# Side-chain substitutions at a nanobody–tetraphosphatase interface

The target is bis(5'-nucleosyl)-tetraphosphatase [asymmetrical] from a Planctomycetota bacterium, or possibly one domain of it.

Target sequence: MSASLQFTPPPLPSLSESKISAAGLLLRRWHGGTDGHWRWLLVQNRKRGEWGFPKGHQDPGESLRETALRECAEETGIALLSIHEPPFELVYALPSGKAKQVAYFPARTSQERVVLSREHQAFAWLPRRDVRKRLIHDTLQKLFLAHVRSLE

Starting nanobody, numbered sequentially along the chain: QVQLQESGGGLVQAGDSLRLSCTTSGSPLSDYAMGWFRQAPGEEREFGASIGRDGGTEYADSVKGRFTISRDNAKNTVYLQMNSLKAEDTAVYYCAAVRQGRRGSYKPTLYWGQGTQVTVSS

Predicted structure:
């Protein structure tokens, strides 16, 4: 039986009707040839030292897929990649009271070299179990696990 | 800064083969990861294939097994060999480059060519 992949969105705050849309990539690369394994790209923001996937805010006139590609290219230098549907979504409240919605698209690349933007201080290509350990926010951990289960 | 020029597009019949070329100038090809994207009328530009500096390749599922990307750094040229073409392959094909130098640059840029039309008739 393929396990049902469940992604439970976090409870929606009811504090604001304003929405900020963002998109990012669950970007993976195959490492190690025939007997290899998938690794995912995480980046560490400079401001808070937190690890996460490449992501950013949607520009006017962009689709969320276009946002995810552009932000990944700007933040990491990786742009030669395929983006897959459907995305995994999170919604949560910002300190301002506005809701933020982030769509995370599965993606694959053969590019290995990362060139970080100023906003980030480190990157890592991590196998599945290490990704889970590196992510400190429960909702993002659950989203990643749903993504991994969708690949089985 | 690198400039990209595609060539080799044209009108072909379903089942035919076609080879696209992308020549770089202004910077050596060896500094770049290279790829091919395509855009059909009314659709978003989509990934087709890529090749890293190390020769590693990636293909979209829709073209895997039919298309082959390769690079010849001495000629500053990247190729896309397209076999078993289908009507669904009709699109403008764009060469793309991302600089991958020995040290990371501050803000890498995605460079595009002007595109070459491929039309596959039944």
């Amino acid at each position: 039986m393929s396990a049902s992949l469940q992604f439970t969105p976090p409870p929606l705050p009811s504090l604001s009707e304003s929405k900020i849309s963002a998109a990012g990539l669950l970007l993976r690369r195959w490492h190690g040839g025939t007997d290899g394994h998938w690794r995912w790209l995480l980046v560490q923001n400079r401001k808070r030292g937190e690890w996460g996937f490449p992501k950013g805010h949607q520009d006017p006139g962009e689709s969320l897929r276009e946002t995810a590609l552009r932000e990944c290219a700007e933040e990491t230098g990786i742009a030669l990649l395929s983006i897959h549907e459907p995305p995994f979504e999170l919604v949560y409240a910002l300190p301002s009271g506005k809701a933020k919605q982030v769509a995370y698209f599965p993606a694959r690349t053969s590019q290995e070299r990362v060139v970080l933007s100023r906003e980030h201080q480190a990157f890592a290509w991590l196998p599945r179990r290490d990704v889970r350990k590196r992510l400190i926010h429960d909702t993002l951990q659950k989203l990643f696990l749903a993504h991994v289960r969708s690949l089985e | 800064q690198v400039q990209l020029q595609e060539s080799g597009g044209g009108l072909v019949q379903a089942g035919d083969s076609l080879r696209l070329s992308c020549t770089t100038s202004g910077s050596p090809l060896s500094d770049y990861a290279m790829g091919w994207f395509r855009q059909a009328p009314g659709e978003e530009r989509e990934f087709g294939a890529s090749i890293g500096r190390d020769g590693g390749t990636e293909y979209a599922d829709s073209v895997k097994g039919r298309f082959t990307i390769s690079r010849d750094n001495a000629k500053n040229t990247v190729y896309l060999q397209m076999n078993s073409l289908k009507a669904e392959d009709t699109a403008v094909y764009y060469c793309a480059a991302v600089r991958q130098g020995r040290r990371g640059s501050y803000k890498p840029t995605l460079y595009w060519g002007q595109g070459t039309q491929v039309t596959v008739s039944s």

All structures and effects described here are predictions from a structural model, and none has been verified by measurement.

## The CDRs along the target's Ser110–Leu116 loop

The first variant combines Ser50Gly, Gly104Ile and Tyr106Phe in the binder, and the modelled interaction gets weaker. In the parent sequence, Ser50 of CDR2 rests on target Leu80 and hydrogen-bonds to target Ser110, while the two CDR3 residues only graze target Val115. The variant has no reliable pose, but glycine cannot supply the serine's hydroxyl, which may contribute to the loss.

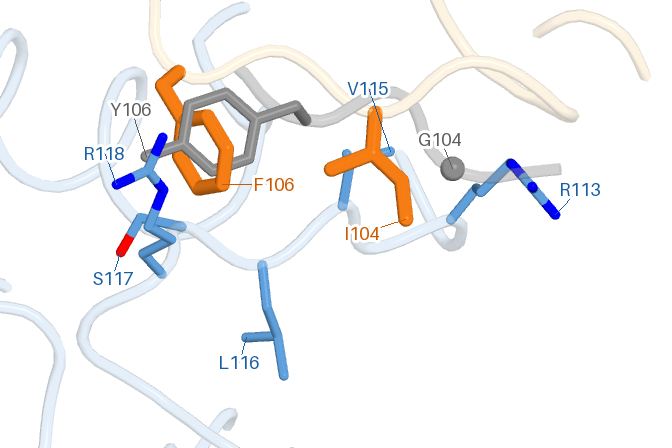
Tyr106Phe and Gly104Ile laid onto the parent's pose near target Val115 and Leu116, with old side chains gray, new ones orange and target residues blue. Here and below, any dashes link polar atoms that lie close in one sampled model; the text follows the consensus of the predictions, so the two can differ.

Ala33Ser with Tyr106Asn and Leu110Gln is expected to reduce affinity. The parent's Ala33, in CDR1, lies against target Gln111, and its Leu110, in CDR3, against target Ala79. Making these nonpolar side chains polar could spoil that packing, although the model cannot place the variant with confidence.

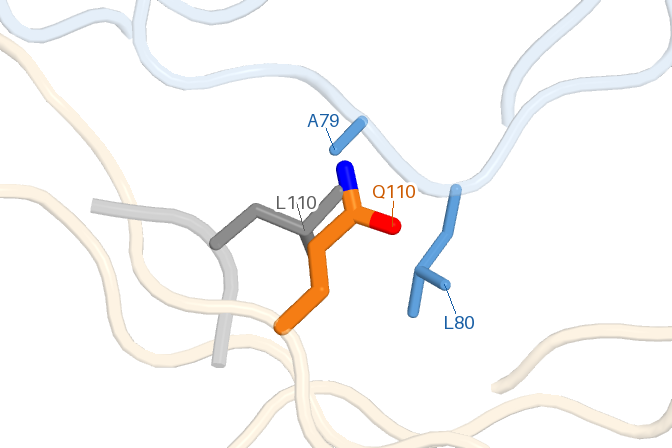
Leu110Gln near target Ala79 and Leu80.

The calculation disfavors the combination of Tyr59Asp, Gly101Trp and Tyr106Gln. The original residues make only marginal contact, with target Arg108, Arg113 and Val115/Leu116 respectively. No dependable pose emerges, and such light contacts do not explain the decline.

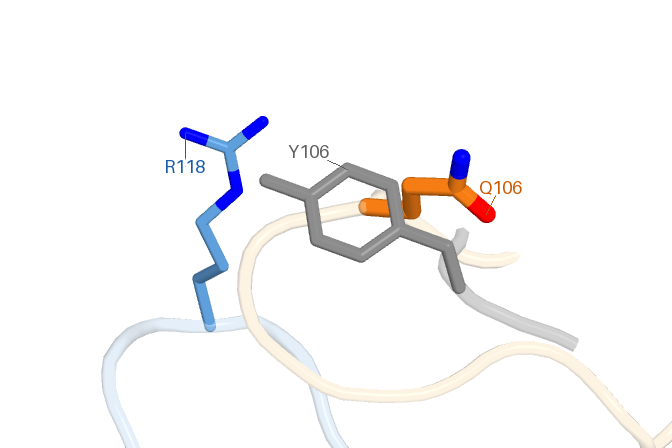
Tyr106Gln laid onto the parent's pose, near target Arg118.

With Ala33Asn and Tyr106Phe, the modelled interaction gets weaker. A larger amide replaces the methyl group beside target Gln111, and position 106 loses its hydroxyl. The pose is uncertain, and because every variant so far alters Tyr106, the effect of position 33 cannot be separated out.

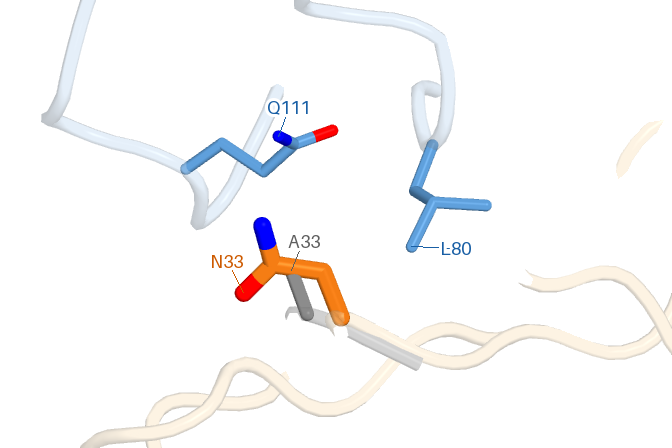
Ala33Asn near target Leu80 and Gln111.

Gly52Asp, Arg103Lys and Gly104Asp together leave the predicted affinity essentially unchanged. The parent residues just brush target Ser110, Arg113 and Val115, in that order. With no trustworthy pose for the variant, this is weak evidence that the new charges are tolerated, and the starting sequence remains the parent.

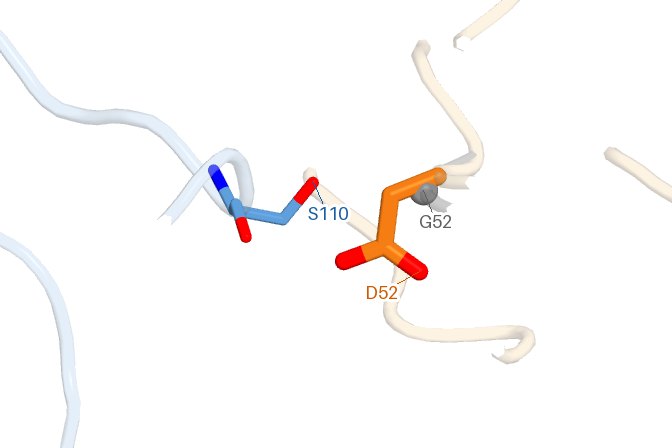
Gly52Asp near target Ser110.

The variant carrying Ala33Asp, Arg53Trp and Glu58Asp is favored by the calculation and becomes the parent sequence. Asp33 hydrogen-bonds to target Gln111, where alanine only packed. Arg53 had no stable partner, whereas Trp53 lies against target Arg113, and an aromatic ring plausibly suits that neighbor better than another positive charge. The shorter Asp58 keeps the salt bridge to target Arg108 and the packing on target Ser110, but gives up packing on target Arg108 and Thr109. Framework Arg45 also gains a backbone hydrogen bond with target Arg65. No single substitution can be credited.

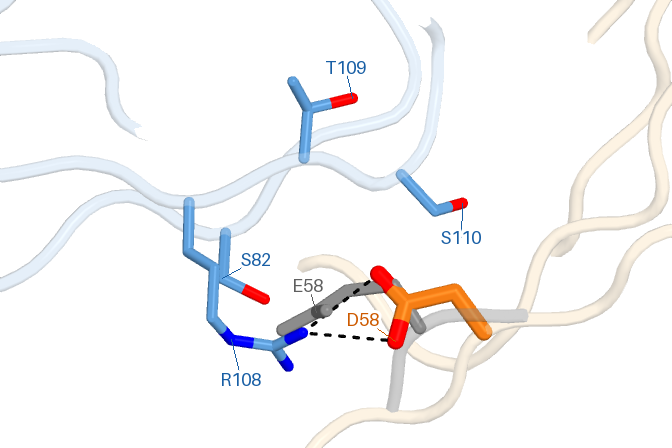
Glu58Asp among target Ser82, Arg108, Thr109 and Ser110.

## CDR1 and CDR3 around target Glu74–Leu80

Gly35Asn, Arg102Asn and Lys107Arg are together expected to reduce affinity sharply. In the parent, these positions sit at the fringe of target Leu80, Val115 and Glu74, respectively. No reliable pose is found. One possibility is that a side chain at position 35, in CDR1, crowds the space next to the target leucine.

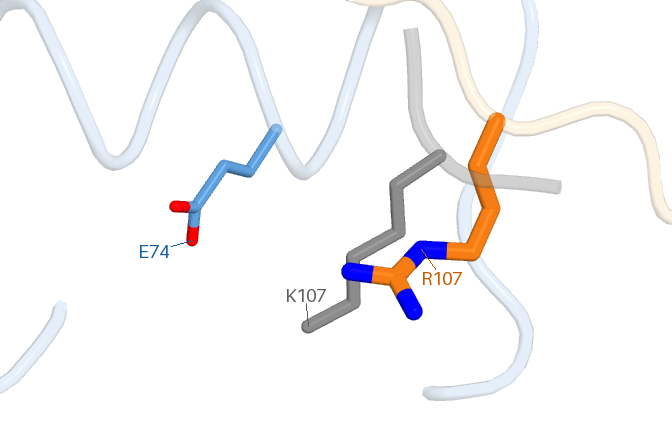
Lys107Arg laid onto the parent's pose, near target Glu74.

The calculation is indifferent to Gly56Ser with Tyr106Arg, and the pair is not retained. Neither position has a persistent target contact before or after, which fits the neutral result. Binder Pro108 loses its packing on target Val115 at no evident net cost.

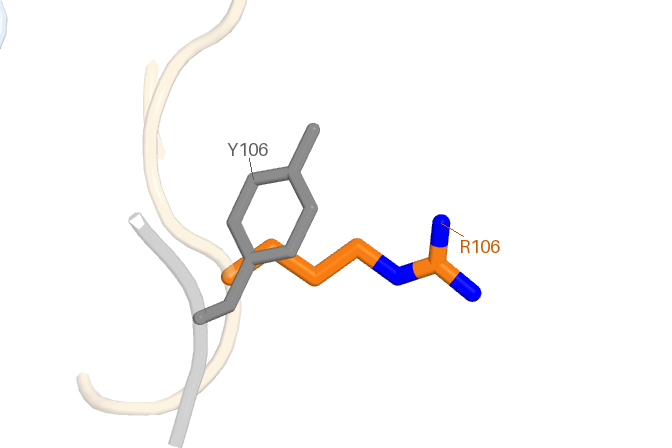
Tyr106Arg, with no target residue close enough to be drawn.

For Gly35Thr, Ala96Asn and Leu110Pro, the modelled interaction gets much weaker. Gly35 and Ala96 are small residues bordering target Leu80, and Leu110 covers target Ala79. The variant cannot be placed confidently, but added polar bulk beside a hydrophobic residue and a proline that constrains CDR3 are both plausible liabilities.

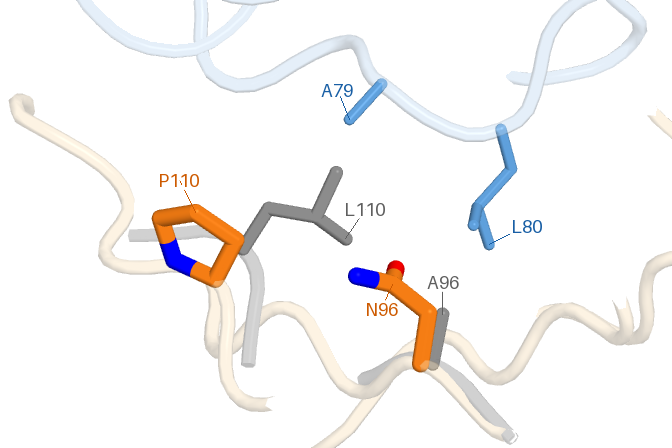
Leu110Pro and Ala96Asn laid onto the parent's pose, near target Ala79 and Leu80.

Gly35Leu, combined with Ser105Gln and Pro108Ser, is strongly disfavored by the calculation. The parent's Pro108 packs against target Gly77 and Val115, while Ser105 only skims target Arg118. Again there is no dependable pose. Variants with asparagine, threonine and leucine at position 35 have now all fared very poorly, suggesting a problem of size more than polarity, though each carries other substitutions.

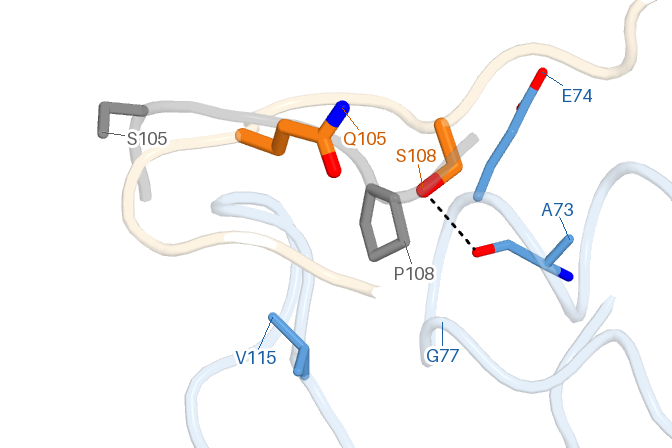
Pro108Ser and Ser105Gln, with target Ala73, Glu74, Gly77 and Val115.

Asp54Ser with Lys107Arg is expected to reduce affinity. Position 54, in CDR2, has no steady partner in either this parent or the variant. Position 107 exchanges a glancing contact with target Glu74 for one with target Ser117. These small differences offer no clear reason for the decline.

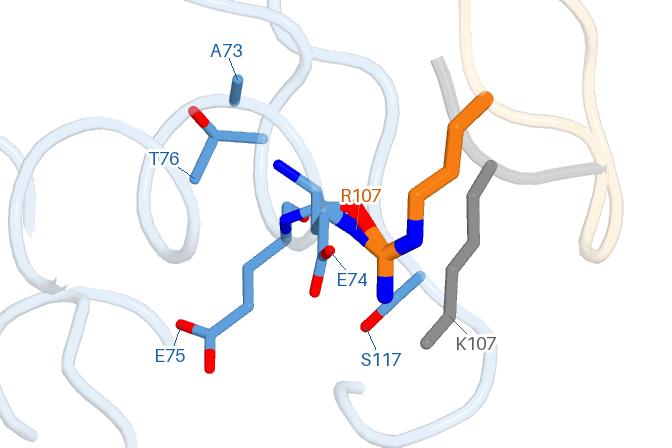
Lys107Arg near target Glu74 and Ser117.

When Asp33Val, Tyr59Phe and Gly104Ala are introduced, the modelled interaction gets far weaker and the pose becomes uncertain. Valine cannot reproduce the hydrogen bond from Asp33 to target Gln111, which is one possible cause. Tyr59 bonds to target Arg108 through the backbone, which phenylalanine could in principle preserve, and Gly104 only grazes target Leu116 and Arg118.

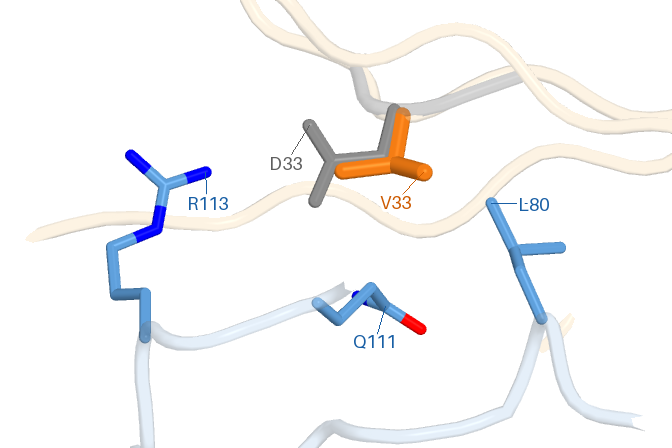
Asp33Val laid onto the parent's pose, near target Leu80, Gln111 and Arg113.

Gly101Ala with Leu110Lys is expected to reduce affinity greatly. Gly101 makes only slight contact with target Val115, whereas Leu110 packs on target Ala79. The new pose is unreliable, but glutamine, proline and lysine at position 110 all occur in disfavored variants, consistent with a preference for the leucine's hydrophobic surface.

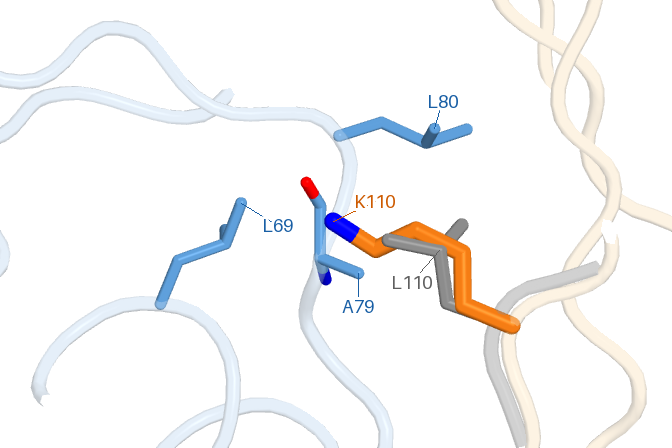
Leu110Lys laid onto the parent's pose, near target Leu69, Ala79 and Leu80.

## CDR2 and CDR3 against the target's charged residues

The calculation strongly disfavors Trp53Val with Asp58Asn. Valine lacks the broad ring that lay against target Arg113, and asparagine, though similar in shape to aspartate, lacks the charge for a salt bridge with target Arg108. Either loss could matter, and no credible pose is available to distinguish them.

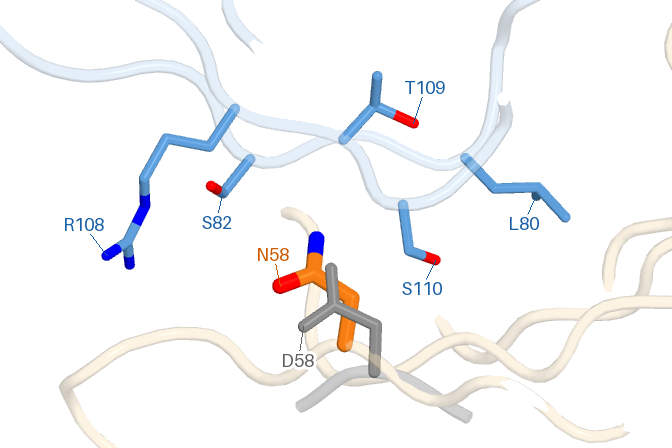
Asp58Asn near target Ser82, Arg108 and Ser110.

Pairing Tyr106Arg with Lys107Arg is expected to enhance affinity, and this variant becomes the parent sequence. Arg107 packs against the target's helical Glu74 and forms a salt bridge with it, where lysine made only fleeting contact. Arg106 goes from having no steady partner to lying near the like-charged target Arg118, hardly an obvious benefit.

Contacts also shift elsewhere. Binder Asp31 gains a backbone hydrogen bond with target Arg113, and Asp54 a salt bridge with target Arg29. Pro108 moves its packing from target Val115 to Ala73, Ser50 stops packing on target Leu80, and Arg45 loses its bond with target Arg65. Both substitutions appeared earlier, with other partners, without improvement, so the gain seems to depend on context.

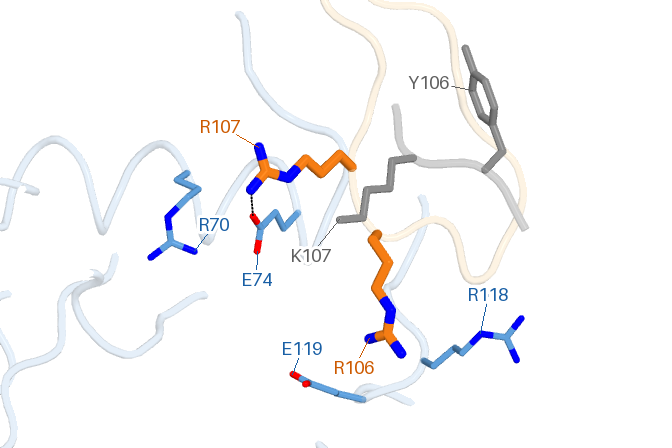
Tyr106Arg and Lys107Arg, with the old binder laid onto the new pose, near target Arg70, Glu74, Arg118 and Glu119.

With Ser50Thr, Asp54Phe and Arg103Met, the modelled interaction gets much weaker. In the parent, Ser50 hydrogen-bonds to target Ser110 and Asp54 pairs with target Arg29. Arg103 packs on target Leu116 and bonds to the backbone of target His120, despite the nearby positive charge of target Arg46. The variant has no reliable pose, but phenylalanine and methionine cannot replace those polar bonds, and threonine's extra methyl may be a poor fit.

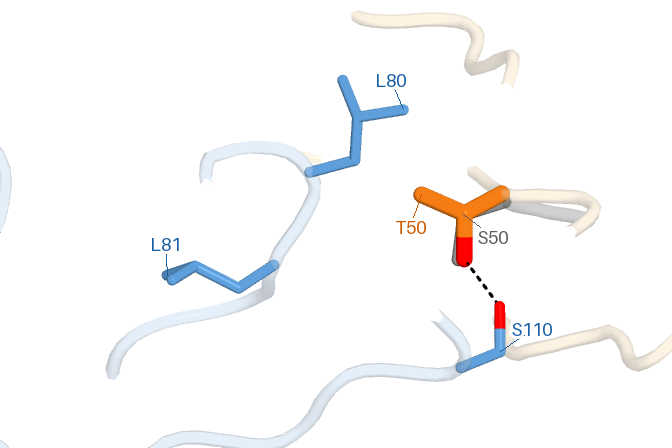
Ser50Thr near target Leu80, Leu81 and Ser110.

Gly52Ser, Asp54Ser and Gly56Ser are together expected to enhance affinity substantially, and all pass into the parent sequence. The two glycines only skirted target Ser110. Now Ser52 and Ser54 hydrogen-bond to target Glu112, as does Trp53, while Ser56 bonds to target Arg29 in place of the Asp54 salt bridge. Small, neutral hydroxyl groups can serve both an acid and a base, and removing Asp54 may ease the approach to the target glutamate. Asp54Ser and Gly56Ser formed no steady contacts in earlier variants, so the network probably needs Ser52, the serines in combination, or the altered CDR3.

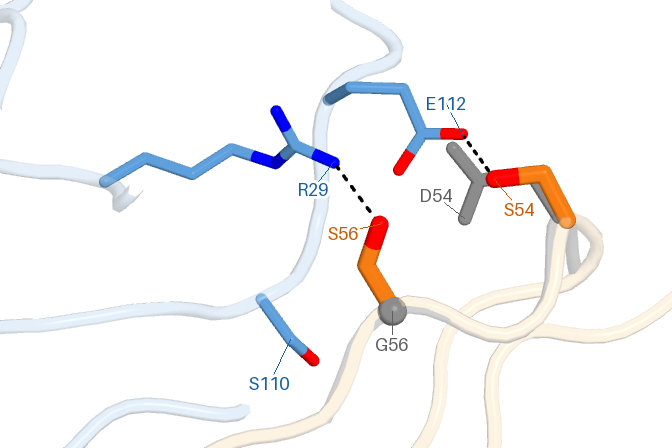
Gly56Ser and Asp54Ser near target Arg29, Ser110 and Glu112.

Met34Leu with Pro108Ser is favored by the calculation and is carried forward. Leu34, like the methionine, only grazes target Leu80. Ser108 trades the proline's packing on target Gly77 for light contact with that residue and target Val115. Framework Lys64 is no longer close to the like-charged target Arg108, which might help, but the contacts do not clearly explain the gain. The result does suggest that Pro108Ser was not the main liability when it accompanied Gly35Leu.

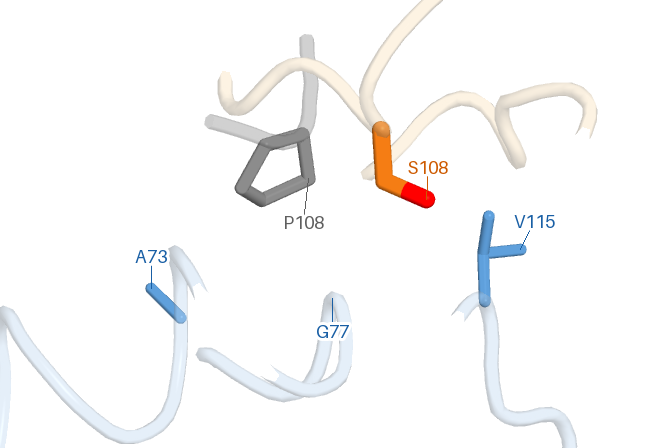
Pro108Ser near target Ala73, Gly77 and Val115.

## The interface as a whole

This last variant is the best design overall. Its interface is modelled with confidence, and its predicted interaction is far stronger than that of the starting nanobody.

Final sequence: QVQLQESGGGLVQAGDSLRLSCTTSGSPLSDYDLGWFRQAPGEEREFGASISWSGSTDYADSVKGRFTISRDNAKNTVYLQMNSLKAEDTAVYYCAAVRQGRRGSRRSTLYWGQGTQVTVSS

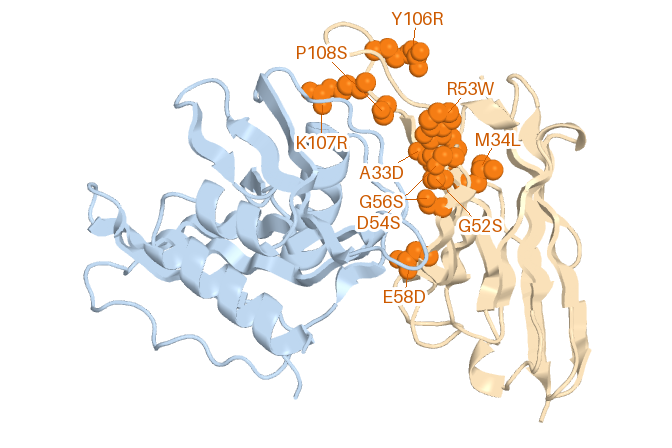
The final complex, with the target pale blue, the binder pale orange and side chains that differ from the start as orange spheres.

The predictions favor a hydrophobic center, with binder Phe37, Phe47 and Val98 on target Leu80 and binder Leu110 on target Ala79. Next to it, they favor keeping binder Gly35 and Ala96 small.

The target's Ser110–Arg113 loop suits mainly polar partners. Binder Ser50 bonds to target Ser110, and binder Asp33 engages both target Gln111 and Arg113. Serines at binder positions 52, 54 and 56 bond to target Glu112 and Arg29, while binder Trp53 and Gln100 pack on target Arg113.

At the edges, the favored residues are mostly charged. Binder Asp58 and Asp61 pair with target Arg108, and binder Glu44 with target Arg65. Binder Arg103 reaches the backbone of target His120, and binder Arg107, in the final model, that of target Glu74.

The calculation tends to disfavor variants that add a side chain at binder position 35, replace Leu110 or Ser50, neutralize position 58, shrink Trp53, or put nonpolar residues in place of Asp33, Asp54 or Arg103. Because the substitutions were all made in groups, these preferences are inferences, and a residue that brings nothing in one sequence may still be favored alongside different neighbors.